Mutating a nanobody against an AsnC family protein

The target is a putative AsnC family transcriptional regulatory protein from Thermoproteaceae, or possibly one domain of it.

Target sequence: MEAVVFLNVDIGAEDRVMEELAAIPEVKAVYFVYGPYDIIIKIDAPDIEKIRSIVRDKVRKIEGIRSTTTLVVAKSHVKTSPPHA

Starting nanobody, numbered sequentially along the chain: EVQLVESGGGLVQPGGSLRLSCAASGFTFSDYFMSWVRQAPGKGLEWIGRITTGGSAYYNPSLESLVTISRDNSKNTLYLQMNSLRAEDTATYYCARDDDDFNYYGDISADYWGQGTTVTVSS

In silico complex, binder last:
Amino acid sequence: MEAVVFLNVDIGAEDRVMEELAAIPEVKAVYFVYGPYDIIIKIDAPDIEKIRSIVRDKVRKIEGIRSTTTLVVAKSHVKTSPPHA
Amino acid sequence: EVQLVESGGGLVQPGGSLRLSCAASGFTFSDYFMSWVRQAPGKGLEWIGRITTGGSAYYNPSLESLVTISRDNSKNTLYLQMNSLRAEDTATYYCARDDDDFNYYGDISADYWGQGTTVTVSS
């Protein structure tokens, strides 16, 4: 099960927050973006309750995060490169 | 059981100040972001602000100059300081346990709410 989490962070905290997010095992991608949010992450977890606990216990513990908004993925199409031999 | 109990509301004159308290029980208070929300008579809910587990506060821009949110994790208590109150600040004020916004339209993300405390600003 995948979720996309939209974050706003304190000015000047972006690089540090991205590094701390990337260190969370369940976080599979970290993007710094333009628009109404600062950072977007992808989380992979078994169920919605695990996603909630990851956001509460790991993501929200990072200093400099102003807000989080989670969207649970209903369907996805992801293109990946074939494994290299 | 999760409980949130607001107190400190009442009648105050325009230009006055008021401090609201929210006593939390039934959960590990220090693990949660907490929010203050208000509802003026006949209006929808208005998010006031949020405070992180580490004590950093973030506010609705329209209210930022009027309010200060703080917390005391050793007392399981959330506070709202309001200054320079106006008649338009008359509302019921709610303490809420902030649990991530599972939609991208709302600033209000809460799984448990208090019963509210009423503030009336009138001369």

All structures and binding effects described here are computed, and none has been measured in an experiment.

1. The first design changes binder Phe102 to Leu in CDR3, and predicted binding is about level with the starting nanobody, which remains the reference for comparison. The phenyl ring lies against target Arg52, Thr70 and Val72, whereas leucine only grazes Thr70. The lost packing apparently counts for little in this setting.

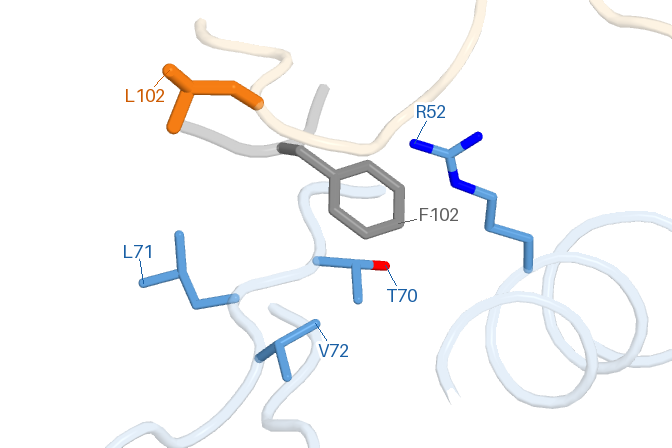
Phe102 to Leu beside target Arg52, Thr70 and Val72, with the old side chain gray, the new one orange and target residues blue. Throughout, dashed lines are the polar contacts of just the one model drawn; some don't hold up in repeat predictions, and the text doesn't count them.

2. Mutating binder Tyr58 to Lys in CDR2 has a negative predicted effect. Tyrosine hydrogen bonds to target Asp10 and packs against Asp10 and Arg66. Lysine could in principle pair with the aspartate, but it lacks the flat ring, and the design has no reliable modelled pose.

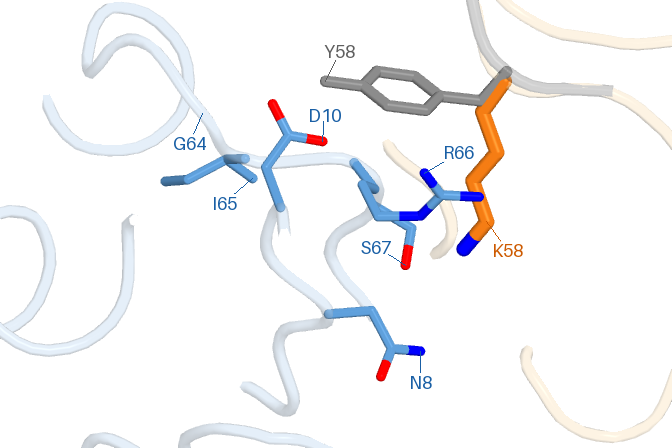
Tyr58 to Lys, overlaid on the reference pose near target Asp10 and Arg66.

3. With binder Tyr58 to Phe, the design is expected to be a weaker binder. Phenylalanine keeps the ring and removes only the hydroxyl, which suggests that the hydrogen bond to target Asp10 matters. The new pose is too uncertain to confirm this.

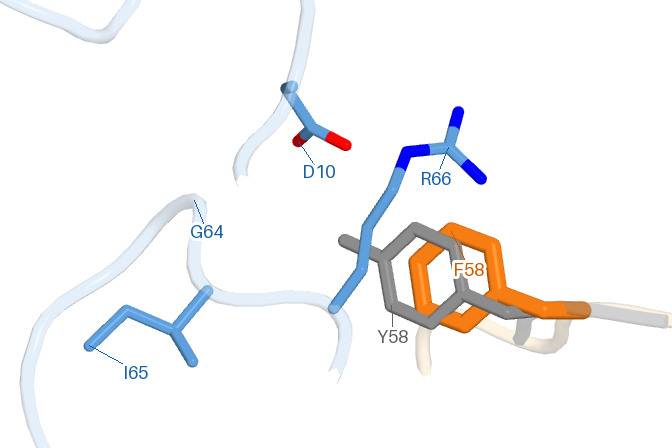
Tyr58 to Phe, with target Asp10, Ile65 and Arg66.

4. Changing binder Asp100 to Val in CDR3 leaves predicted binding essentially unchanged, and the mutation is not kept. Aspartate makes a network of hydrogen bonds to the target strand at Thr68, Thr69 and Thr70. Valine has a backbone hydrogen bond to target Thr70 and rests against Arg52, Val55, Arg56 and Arg60. Among other shifts, binder Asp101 gains a salt bridge to target Arg52, so the new contacts may offset those lost.

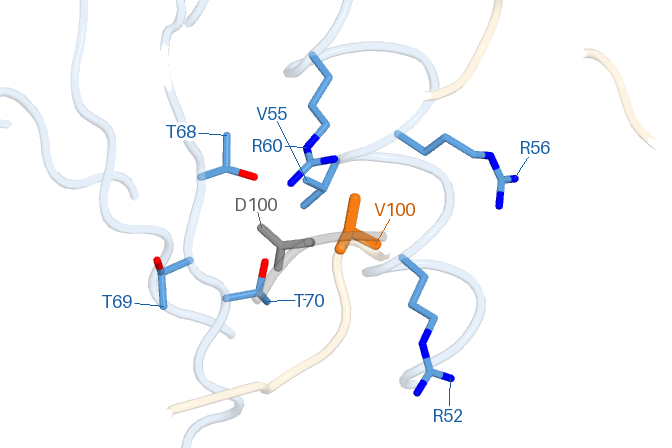
Asp100 to Val among target Arg52, Val55, Arg60 and Thr68 through Thr70.

5. For binder Asp101 to Asn, also in CDR3, the predicted effect is positive, and this design becomes the reference. Aspartate packs against target Thr69 and shares a backbone hydrogen bond with Thr68, while the neutral asparagine merely brushes target Arg52. Binder Asp100 also loses its bond to the backbone of target Thr69. These losses do not explain the gain.

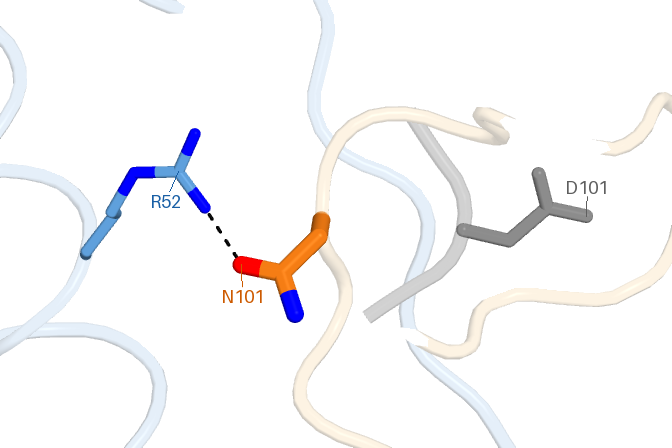
Asp101 to Asn near target Arg52, with the earlier binder overlaid on the new pose.

6. The design carrying binder Asp98 to Glu in CDR3 is expected to be a much weaker binder. Aspartate holds Arg60, on a target helix, through a salt bridge and a backbone hydrogen bond. Glutamate carries the same charge one methylene farther out, but without a dependable pose the cause of the loss is unclear.

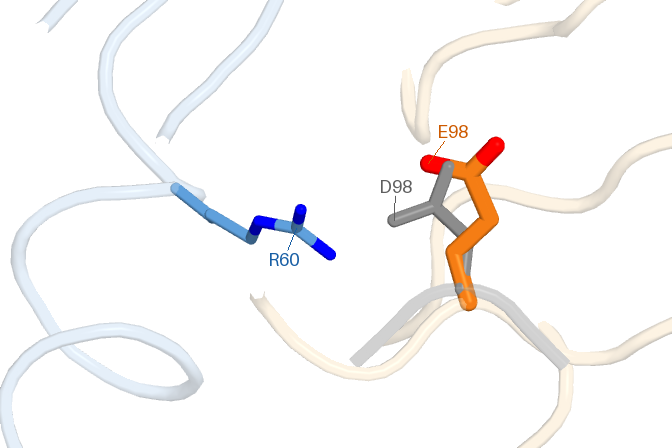
Asp98 to Glu beside target Arg60.

7. In CDR1, binder Tyr32 to Glu has a negative predicted effect. Tyrosine lies against target Arg56, and an aromatic face is generally a good partner for arginine. Glutamate offers an opposite charge in place of that surface, but this design cannot be placed on the target with confidence.

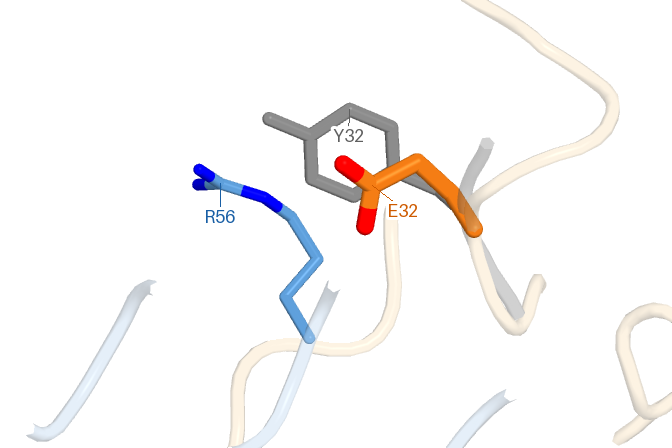
Tyr32 to Glu beside target Arg56.

8. Mutating binder Phe33 to Trp in CDR1 is expected to give a much stronger binder, and Trp33 joins Asn101 in the reference. Phenylalanine contacts only target Arg60. The larger indole spreads across target Arg60, Ile65, Arg66 and Ser67 and hydrogen bonds to the Arg60 backbone, which a phenyl ring cannot do. Binder Tyr58 also gains packing against target Ile65, and binder Tyr104 gains a hydrogen bond to the backbone of target Thr70. The broader surface and added bonds probably both contribute.

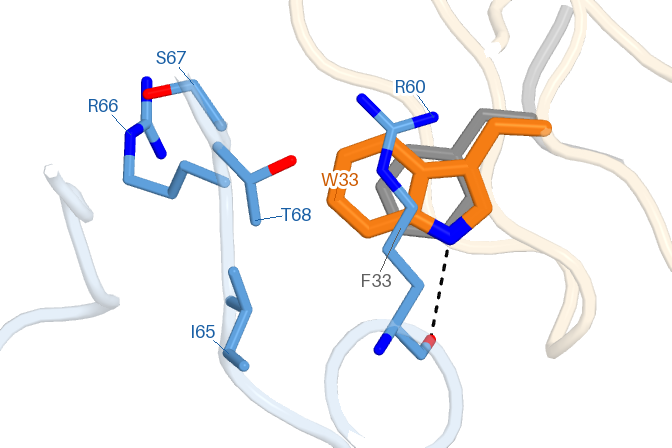
Phe33 to Trp, with target Arg60, Ile65, Arg66 and Ser67.

9. The predicted effect of binder Asp100 to Asn is negative. The amide still hydrogen bonds to target Thr68 and Thr70, but it loses the bond to the Thr70 backbone and trades packing against Thr69 and Thr70 for Arg60. Binder Tyr104 loses its contacts with that strand, and binder Asp111 its salt bridge to target Arg52. Since uncharged valine is tolerated in design 4, these wider losses may matter more than the charge itself.

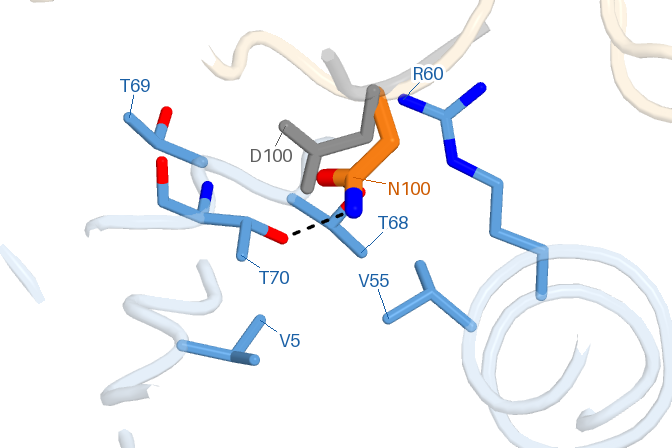
Asp100 to Asn among target Val55, Arg60, Thr68 and Thr70.

10. Changing binder Tyr104 to Pro in CDR3 has a strongly negative predicted effect. Tyrosine rests on target Thr69 and hydrogen bonds to the backbone of Thr70. Proline cannot donate a hydrogen bond and restricts the shape of the loop. Either could be responsible, as no trustworthy pose emerges.

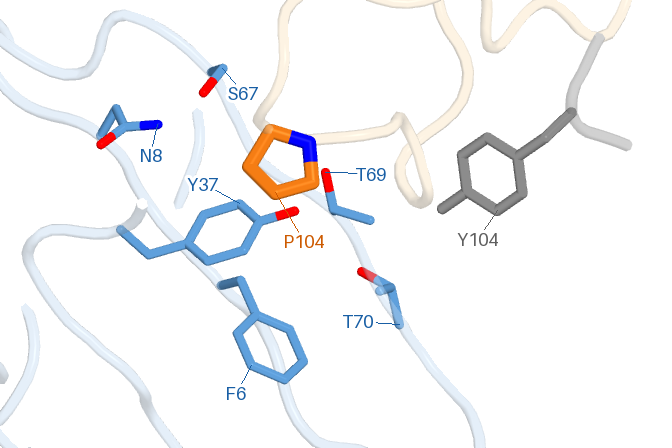
Tyr104 to Pro, overlaid on the reference pose near target Thr69 and Thr70.

11. Two binder mutations in CDR2, Arg50 to Lys and Tyr58 to Ile, together are expected to make a much weaker binder. Lysine preserves the arginine's hydrogen bond to the backbone of target Arg66. Isoleucine still touches Arg66 but gives up the tyrosine's contacts with target Asp10 and Ile65. Farther away, binder Asp98 loses its backbone bond to target Arg60, and binder Tyr104 leaves the target strand. The contacts point toward position 58, although this design cannot separate the two mutations.

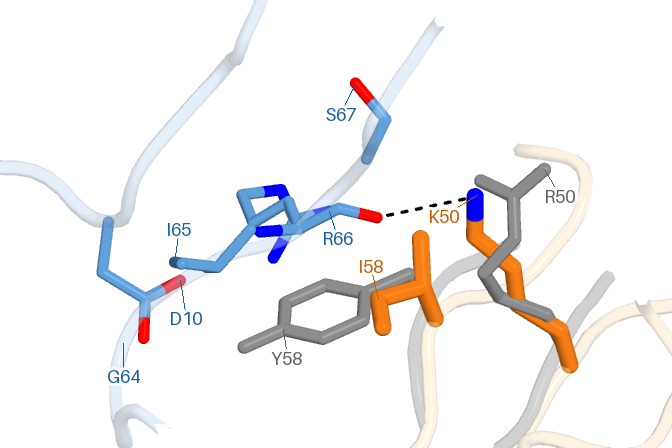
Arg50 to Lys and Tyr58 to Ile, with target Asp10, Ile65 and Arg66.

12. When binder Tyr32 to Glu is combined with Phe102 to Ile, the predicted effect is strongly negative. Glutamate stays against target Arg56 and adds a salt bridge, while position 102 moves from target Ile48 and Val72 to Arg52 and Thr70. However, binder Tyr104 loses its strand contacts, and binder Asp111 no longer pairs with target Arg52. The new salt bridge seems unable to make up for these losses.

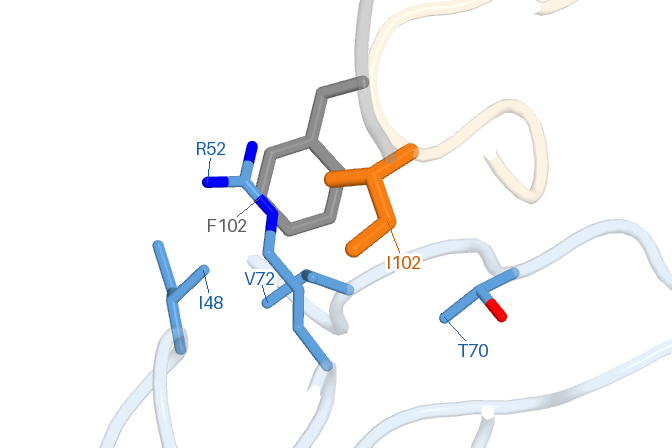
Phe102 to Ile among target Ile48, Arg52, Thr70 and Val72.

13. Binder Tyr32 to Lys is expected to yield a much weaker binder. A positive charge replaces the ring beside target Arg56, and the pose shifts, costing the strand contacts of binder Tyr104 and the backbone bond of binder Asp98. Repulsion may contribute, but glutamate also fares poorly here, so loss of the ring is the likelier common cause.

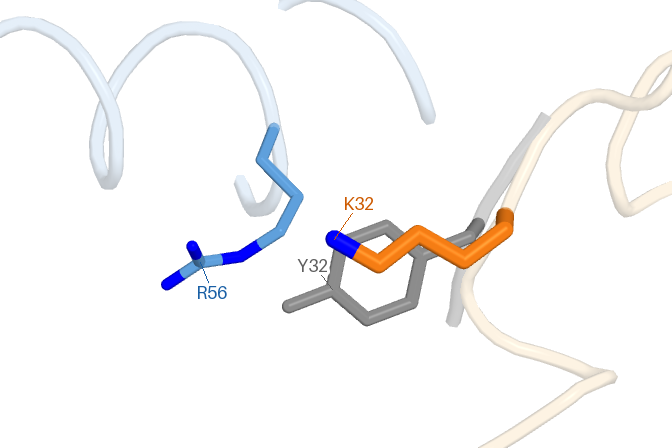
Tyr32 to Lys beside target Arg56.

14. Pairing binder Ser56 to Arg in CDR2 with Asp98 to Glu has a positive predicted effect, and both mutations enter the reference. Serine scarcely reaches target Glu63, whereas the long arginine forms a salt bridge with target Asp10, despite lying near the positive Arg66. Glutamate keeps the backbone bond to target Arg60 but loses the salt bridge, and binder Asp31 comes close to the like-charged target Asp57. Given design 6, the arginine is a plausible source of the gain. It is not tested alone, however, and the reference has since acquired Trp33, so the credit belongs to the pair.

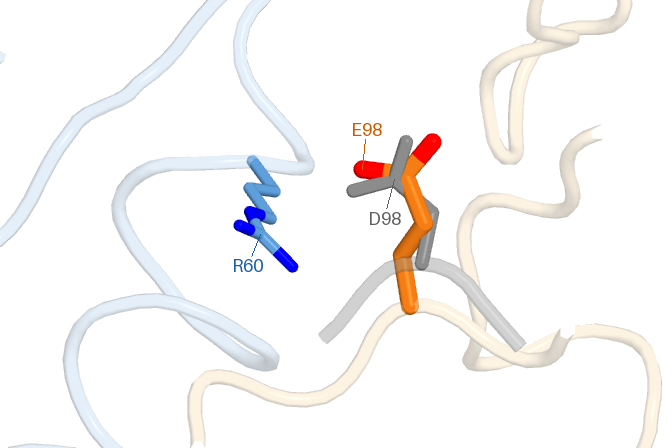
Asp98 to Glu, shown with target Arg60.

15. For binder Tyr58 to Asp, the predicted effect is strongly negative. Tyrosine bonds to target Asp10 and also covers Ile65 and Arg66. Aspartate would remove most of that surface and bring a negative charge toward Asp10, though no reliable pose is available to check this.

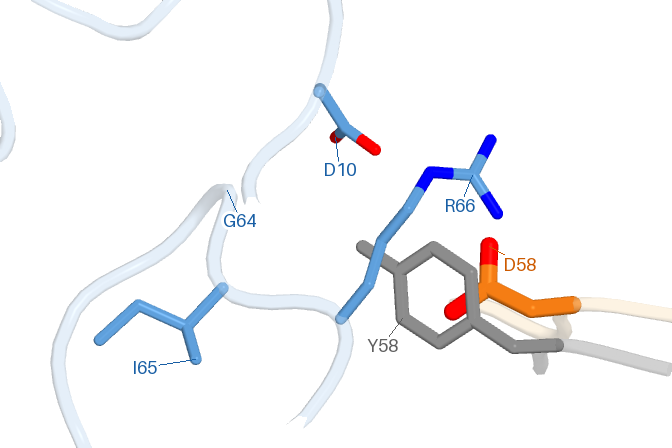
Tyr58 to Asp near target Asp10, Ile65 and Arg66.

16. On its own, binder Phe102 to Ile is expected to give a weaker binder. Isoleucine touches the same target residues as the ring (Ile48, Arg52, Thr70 and Val72) and adds Ile51. Yet binder Glu98 loses its bond to target Arg60, and binder Tyr104 its hold on target Thr69 and Thr70. Leucine is tolerated in design 1, so the difficulty may be isoleucine's branching next to the backbone, or the altered setting of the loop.

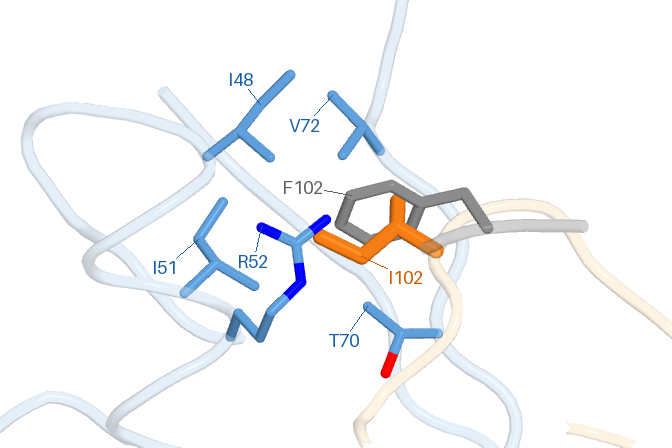
Phe102 to Ile, with target Ile48, Ile51, Arg52, Thr70 and Val72.

17. As a single mutation, binder Tyr58 to Ile has a strongly negative predicted effect. Isoleucine retains contact with target Arg66 but not with Asp10 or Ile65. The pose shifts and CDR3 rearranges its contacts: binder Glu98 swaps its backbone bond to target Arg60 for a salt bridge, and binder Asp99 loses its salt bridge to target Arg56. Tyrosine thus appears to help orient the whole nanobody.

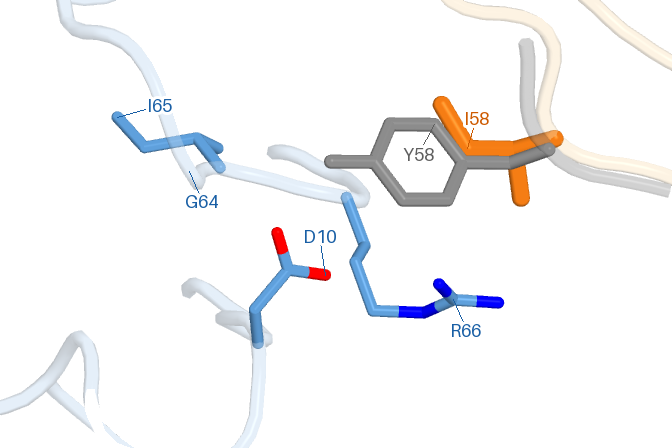
Tyr58 to Ile beside target Asp10, Ile65 and Arg66.

The best design overall is design 14, which carries Phe33 to Trp, Ser56 to Arg, Asp98 to Glu and Asp101 to Asn. Its interface is modelled with confidence, and it is expected to be a much stronger binder than the starting nanobody.

Final sequence: EVQLVESGGGLVQPGGSLRLSCAASGFTFSDYWMSWVRQAPGKGLEWIGRITTGGRAYYNPSLESLVTISRDNSKNTLYLQMNSLRAEDTATYYCAREDDNFNYYGDISADYWGQGTTVTVSS

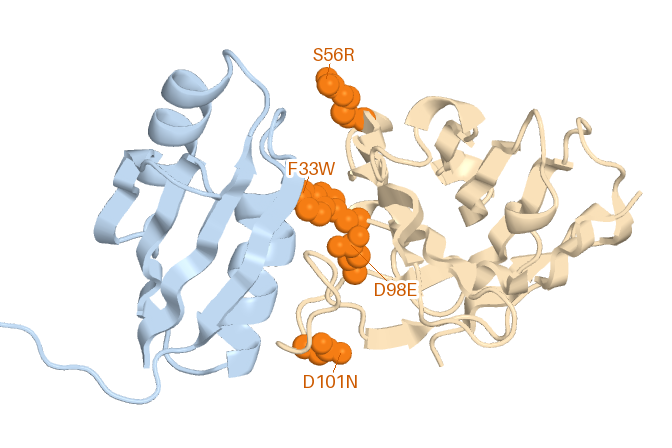
The final complex, with the target pale blue, the binder pale orange and the side chains that differ from the start as orange spheres.

Against this target, the predictions favor aromatic side chains that both pack and hydrogen bond. Binder Trp33 covers target Arg60 and Ile65 through Ser67, binder Tyr58 engages target Asp10, and binder Tyr104 holds the target strand at Thr69 and Thr70. Tyrosine is also preferred to either charge at binder position 32, against target Arg56. Phenylalanine suits binder position 102, near target Ile48 and Val72, although leucine is tolerated in the starting nanobody.

Around these rings, acidic binder residues meet the target's basic helical face: Asp31 pairs with target Lys61, Asp99 with target Arg52 and Arg56, and Asp111 with target Arg52. The predictions also favor binder Asn101, and binder Arg56 together with Glu98. They disfavor replacing binder Tyr58, even with phenylalanine, as well as asparagine at 100, isoleucine at 102, proline at 104, and glutamate at 98 when introduced without Trp33 and Arg56. Every design that loses the strand contacts of binder Tyr104 is expected to be a weaker binder, even where the mutated residue gains a contact of its own.